Engineer: How does a small helical binder grip a stretch of hydrophobic side chains bordered by charges of both signs? That is the problem posed by this site on a carboxymuconolactone decarboxylase family protein from the Terrabacteria group.

Target: MTDISRLHRELIARVLGNDATAPLELRRAAFDNRGLDEPMRSLVDKVAVHSDAVTDEDVSAVRAAGLSEDQVFEIVVCAAIGQADRHHSCALVALAEATGEGRGGR

Starting binder: MDIFLKALYILRKIFKKSGKFEEGYEYLKAAYNVLKRLFGSESPYVEELEEFIKEFEEYLKKNQ

A model of the two together, with the target as the first chain:
Amino acid sequence: MTDISRLHRELIARVLGNDATAPLELRRAAFDNRGLDEPMRSLVDKVAVHSDAVTDEDVSAVRAAGLSEDQVFEIVVCAAIGQADRHHSCALVALAEATGEGRGGR
Amino acid sequence: MDIFLKALYILRKIFKKSGKFEEGYEYLKAAYNVLKRLFGSESPYVEELEEFIKEFEEYLKKNQ
């Protein structure tokens, strides 16, 4: 549990931190799968919910909108991790502890 | 780039420790498919992700 809590905190710090090429607002929106404009919205939604539906056109549209390869990589990773965080809270149970300031009994 | 590959590695560790490999596999594979389209199969980053995916797939087979 504590080990998973550390890994989860490190995970969030990497994808939503300051060491990325994509703007934080964009990465957070991808992580949340919410608030994105097209063409990023379609790509991110597919990565999070229907990864088998991702097409070459989804990727090329985002590149044509001006995102570099590094930036697309970052938002894709954010999208995948965000969905995992939402759907597998027991695997990422430390999120509640990190946001709740150590409520061990509550 | 390298920071976000490590993020996927950390995600794998979390799902491995929690025993939820099937769900973790789907998210890693989703990222892999997009990255393969971006960088091609020859990219070192795609090759690393293939190793991550193979390890997950092998574990899933044994977990049956």

Analyst: Every structure and binding effect here is computed, not measured. The binder's first helix lies against target L7, L11, R14 and V77, while its second runs from target H88 across to V59 and E69.

Engineer: The first design makes the binder substitutions E26K/F39L. E26 grazes target S51, and F39 rests against target E69.

Analyst: It is a much better predicted binder and becomes the incumbent. L39 still meets target E69, while K26 has no lasting partner. A smaller side chain may fit better at 39, or the charge reversal may suit this acidic target; the contacts don't settle it.

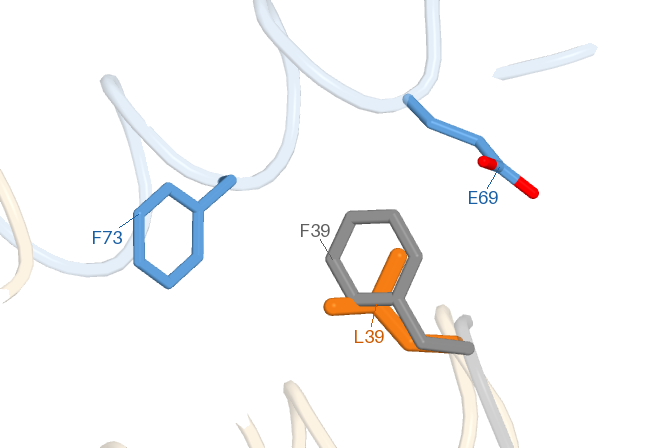
F39L beside target E69 and F73, with the old side chain gray, the new one orange and target residues blue. Only one of the repeated predictions is pictured each time, with dashes for its possible hydrogen bonds; the text follows the consensus of the predictions, so the two can differ.

Engineer: What about K20T/E23S/L38E? K20 has no steady partner, E23 brushes target H87, and L38 sits among target V59, R63, E69, V72 and F73.

Analyst: That is a far poorer predicted binder, with no reliable docked structure. A carboxylate among hydrophobic groups and near target E69 is a plausible cause, though not an isolated one.

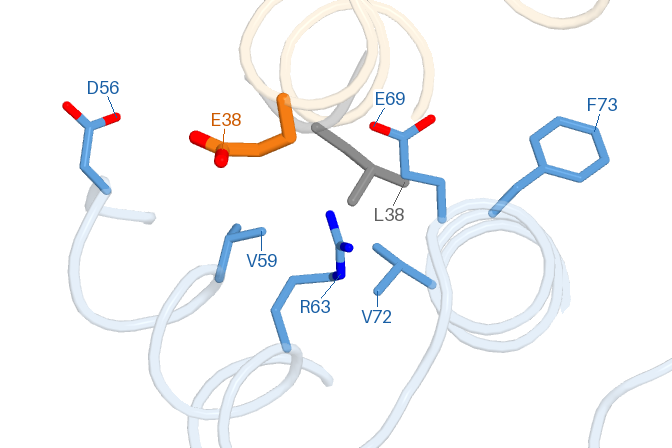
L38E with target V59, R63, E69, V72 and F73.

Engineer: And F15Y/K17E/L38I? F15 touches target A84, K17 forms a salt bridge with target D3 and lies along I4 and L7, and L38 has the same neighbors as before.

Analyst: The result is a poorer predicted binder. Y15 and E17 only skim their partners, and I38 keeps just target E69 and V72. The lost bridge may matter, as may isoleucine's different branching.

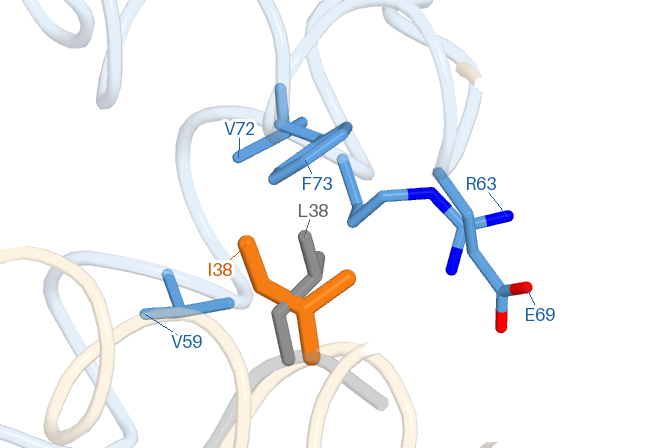
L38I with target V59, R63, E69, V72 and F73.

Engineer: Take L5Y/I14W/L38W. L5 grazes target F73, I14 contacts target L7 and H8, and L38 occupies its patch around target V72.

Analyst: This gives a much poorer predicted binder, which the prediction cannot place with confidence. Three larger rings may simply be more than the interface can hold.

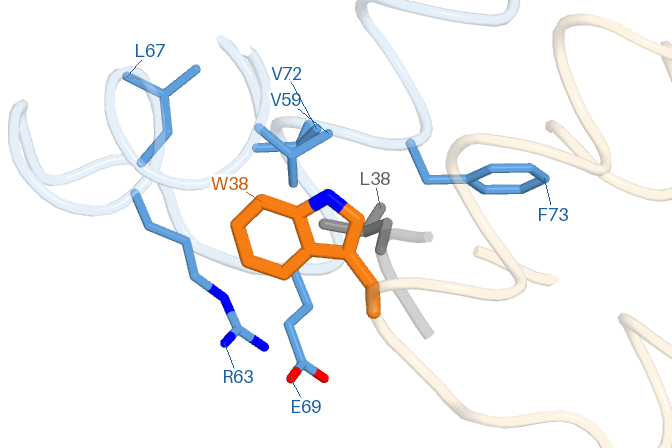
L38W with target V59, R63, L67, E69, V72 and F73.

Engineer: How does A7S/L35F fare? A7 lightly touches target L11, R14, V15, V77 and I81, and L35 leans on target F73.

Analyst: It is a poorer predicted binder. S7 keeps those light contacts, and F35 adds target V76 and V77. A hydroxyl in mostly nonpolar surroundings could be costly, or the ring could crowd its neighbors.

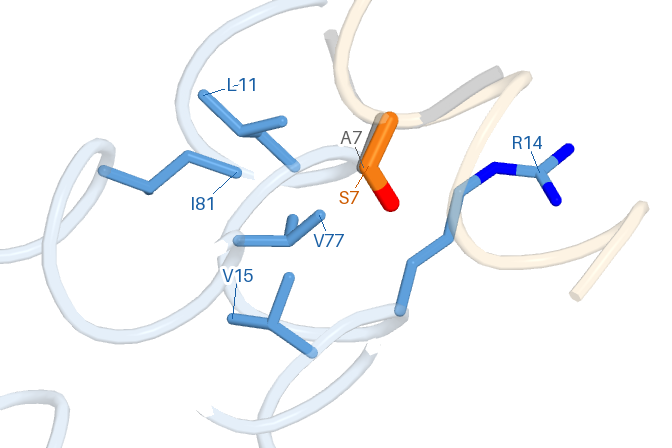
A7S with target L11, R14, V15, V77 and I81.

Engineer: Consider I3P/K6E. I3 touches target D19, and K6 lies against target R14, positive beside positive.

Analyst: A better predicted binder results, and it takes over as the incumbent. P3 touches target R14 as well as D19, E6 brushes R14, and binder Y45 reaches target F73. Removing the repulsion probably helps, and proline is often comfortable at the start of a helix, but their shares are unknown.

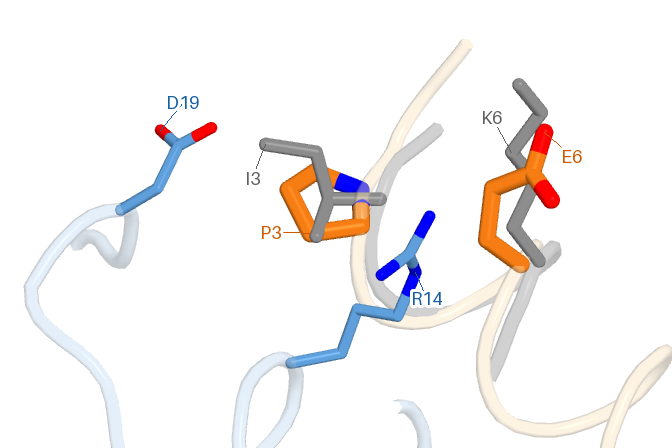
I3P/K6E with target R14 and D19.

Engineer: What happens with A7G/A30K? A7 makes its light contacts around target V15 and V77, and A30 sits against target V47.

Analyst: The design is a far poorer predicted binder. G7 loses both valines, and K30 only skims target K46, V47, V49 and H50. Glycine tends to loosen helices, and lysine may be too long and charged for alanine's place.

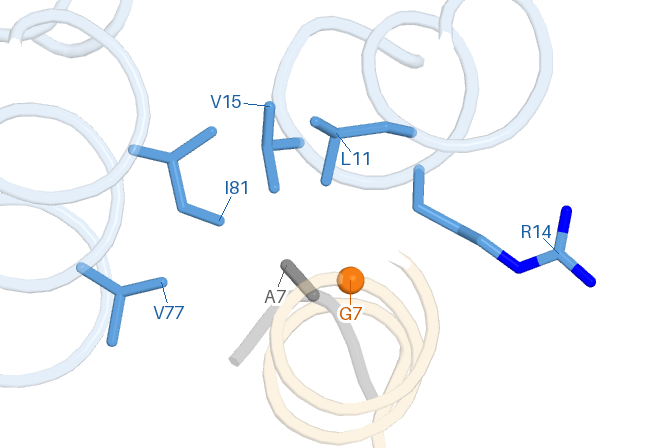
A7G with target L11, R14, V15, V77 and I81.

Engineer: Then L11Y/N33K? Binder L11 touches the target's own L11, and N33 hydrogen-bonds to target S51, including its backbone.

Analyst: That makes a poorer predicted binder. Y11 extends to target I81 and A84, but K33 has no steady contact and binder L8 leaves target V77. The missing hydrogen bonds may outweigh the added packing.

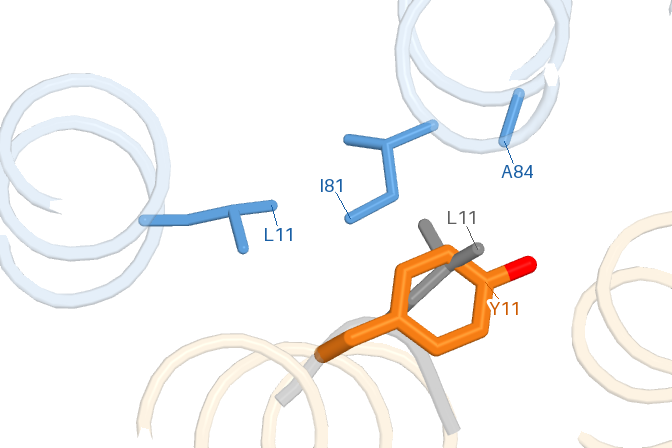
L11Y with target L11, I81 and A84.

Engineer: And L11Y/K17E? Binder L11 again starts on target L11, with K17 paired to target D3 and touching I4 and L7.

Analyst: This too is a poorer predicted binder. Y11 makes the same additions, while E17 puts a negative charge near target D3. Trading attraction for repulsion is a likely cost, though a penalty from tyrosine remains possible.

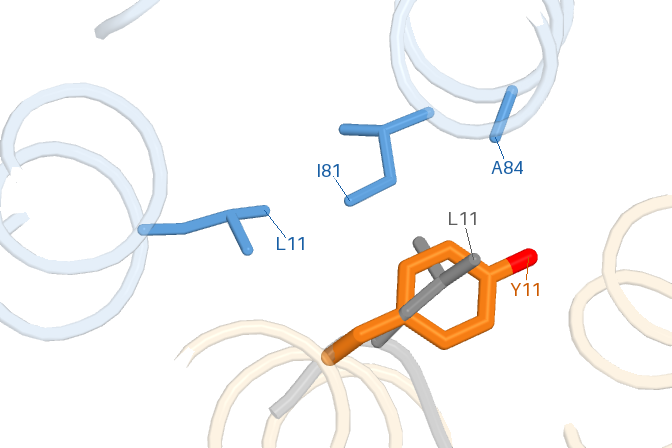
L11Y with target L11, I81 and A84.

Engineer: What of S18L/Y27H/N33K? S18 brushes target I4 and A91. Y27 contacts target Q83, A84 and H88, hydrogen-bonding to the histidine, and N33 bonds to target S51.

Analyst: They yield a poorer predicted binder. L18 settles on target I4, H27 keeps the H88 bond, and K33 forms a salt bridge with target D52. That bridge may not repay the lost S51 bonds and the reduced packing at 27.

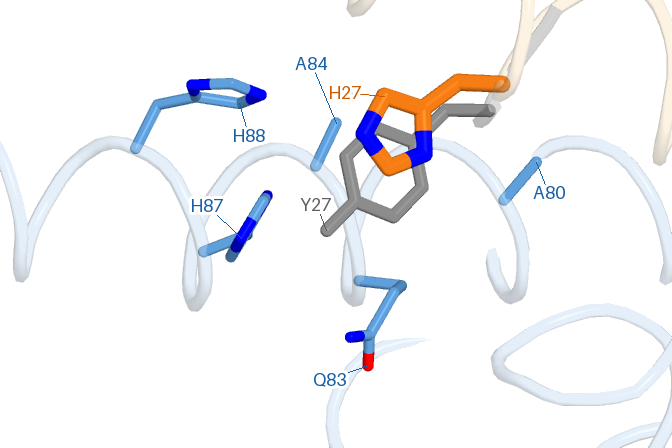
Y27H with target A80, Q83, A84, H87 and H88.

Engineer: Suppose the pair is N33K/L39Y, with N33 leaving its bonds to target S51 and L39 its contact with target E69.

Analyst: It is a much poorer predicted binder. Y39 hydrogen-bonds to target D70 and the backbone of E69 and D70, but K33 only grazes target S51 and D52, and binder A30 and V34 lose contacts. Perhaps a ring at 39 displaces the helix, consistent with the earlier gain when phenylalanine left, though both designs also change another position.

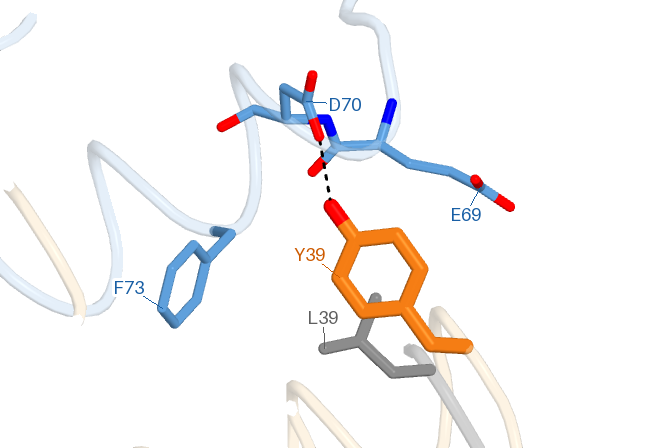
L39Y with target E69, D70 and F73.

Engineer: How about I14L/K17H/L38R? I14 touches target L7, H8 and L92, K17 bridges to target D3, and L38 contacts target V59, E69, V72 and F73.

Analyst: That is a far poorer predicted binder, and no dependable complex emerges. Histidine probably weakens the charge pairing, while arginine brings charge into a largely hydrophobic patch. Neither effect is isolated.

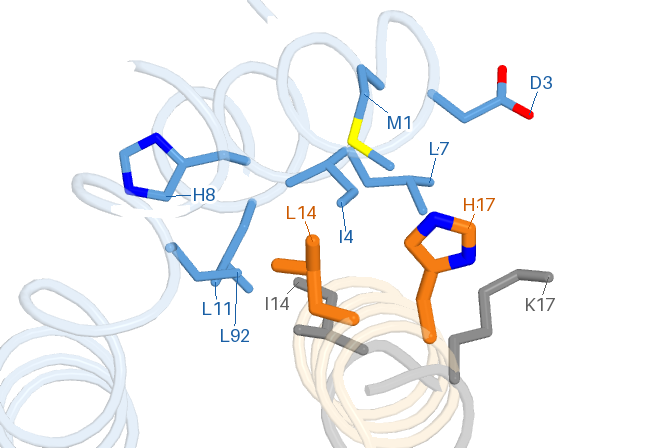
I14L/K17H with target D3, I4, L7, H8, L11 and L92.

Engineer: And L11Y/K13V/K17E? Binder L11 meets target L11, K13 lies on target L7, and K17 pairs with target D3.

Analyst: The combination is a poorer predicted binder. Y11 reaches target I81 and A84, V13 keeps L7, and E17 touches only I4. The absent salt bridge is again a reasonable suspect.

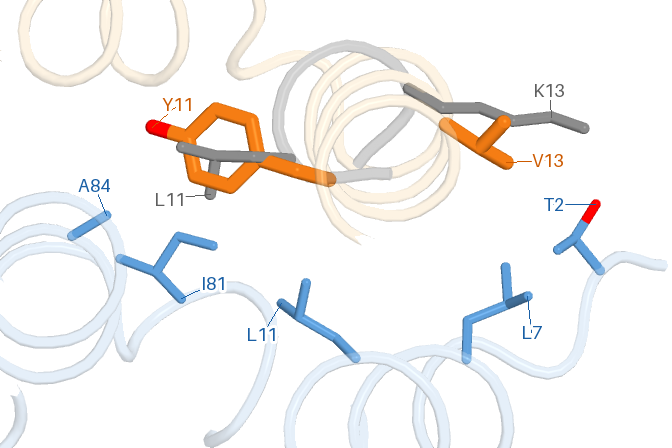
L11Y/K13V with target L7, L11, I81 and A84.

Engineer: What does F4M/A30K/L35R do? F4 nestles among target V15, A20, R27, F73, E74 and V77. A30 touches target V47, and L35 target F73.

Analyst: It produces a much poorer predicted binder. M4 loses target A20 and R27, even as K30 hydrogen-bonds to the backbone of V47 and R35 forms a salt bridge with target D70. Those polar gains may not cover the price of losing a ring and partly burying two charges.

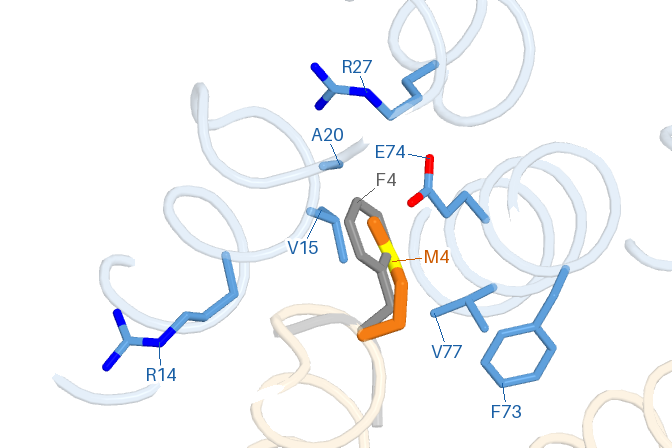
F4M with target V15, A20, R27, F73, E74 and V77.

Engineer: Consider L11F/Y27R/N33F. Binder L11 touches target L11, Y27 contacts target Q83 and A84 and bonds to H88, and N33 bonds to target S51.

Analyst: This is a far poorer predicted binder. F11 adds target I81 and A84, binder R27 trades the H88 bond for one to the backbone of target A48, and F33 merely brushes S51 and D52. Phenylalanine cannot replace asparagine's hydrogen bonds, which may explain part of the drop.

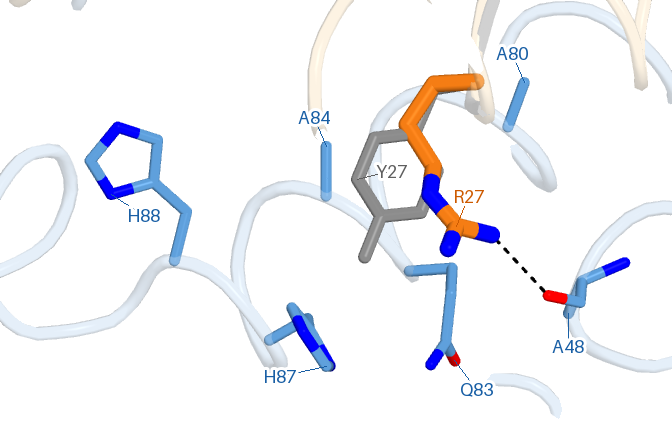
Y27R with target A48, A80, Q83, A84, H87 and H88.

Engineer: And L11Y/G24Y/Y27R? G24 has no steady target contact, binder L11 sits on target L11, and Y27 lies against target Q83, A84 and H88.

Analyst: It is a better predicted binder and the new incumbent. Y24 hydrogen-bonds to target H8 and packs against H8 and A84. Y11 touches target L11 and I81, while binder R27 bonds to the backbone of target A48 and contacts Q83. L11Y and Y27R each appear in poorer designs, but those also replace K17 or N33. Keeping both may matter, as may Y24 covering target A84 where the old ring leaves it; no design separates these explanations.

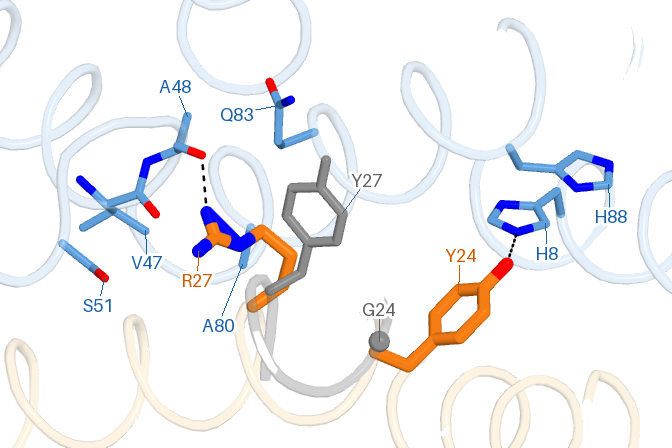
Y27R/G24Y with target H8, V47, A48, S51, A80, Q83 and H88.

Engineer: Which design comes out best overall?

Analyst: That one, carrying I3P/K6E/L11Y/G24Y/E26K/Y27R/F39L. It is a far better predicted binder than the start, with a confidently modelled interface in which binder E6 forms a salt bridge with target R14.

Final binder: MDPFLEALYIYRKIFKKSGKFEEYYKRLKAAYNVLKRLLGSESPYVEELEEFIKEFEEYLKKNQ

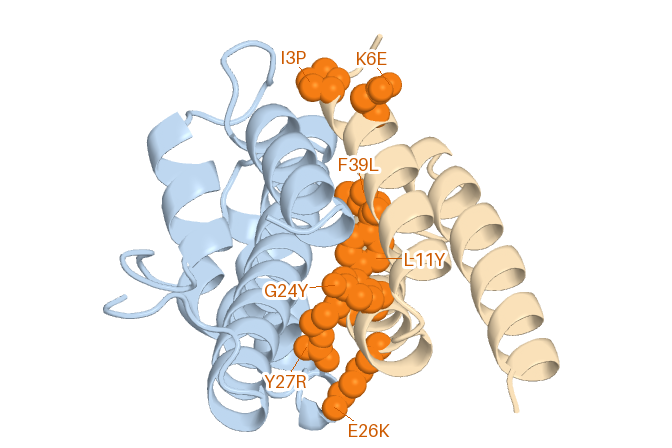
The whole final complex, with the target pale blue, the binder pale orange and side chains that differ from the start as orange spheres.

Engineer: So what does this target want from a binder?

Analyst: The predictions favor a closely fitted hydrophobic center, although substitutions always come in groups, so single-position lessons are inferences. That means binder F4 against target V15, F73 and V77, I10 and I14 along target L7, and V34, L35, L38 and L39 across the surface around target V72, with small alanines at 7 and 30.

Around that center, they favor an acid at 6 for target R14, proline at 3, and R37 for target D56. Binder Y11, Y24 and R27 are favored as a set. K17 and N33 appear worth keeping, since every design replacing either is a poorer predicted binder, though their bonds to target D3 and S51 are absent from the final model.

The predictions argue against charge, bulk or altered branching at 38, rings at 39, lysine at 30 and an acid at 17. An extra contact or salt bridge does not by itself make a better predicted binder.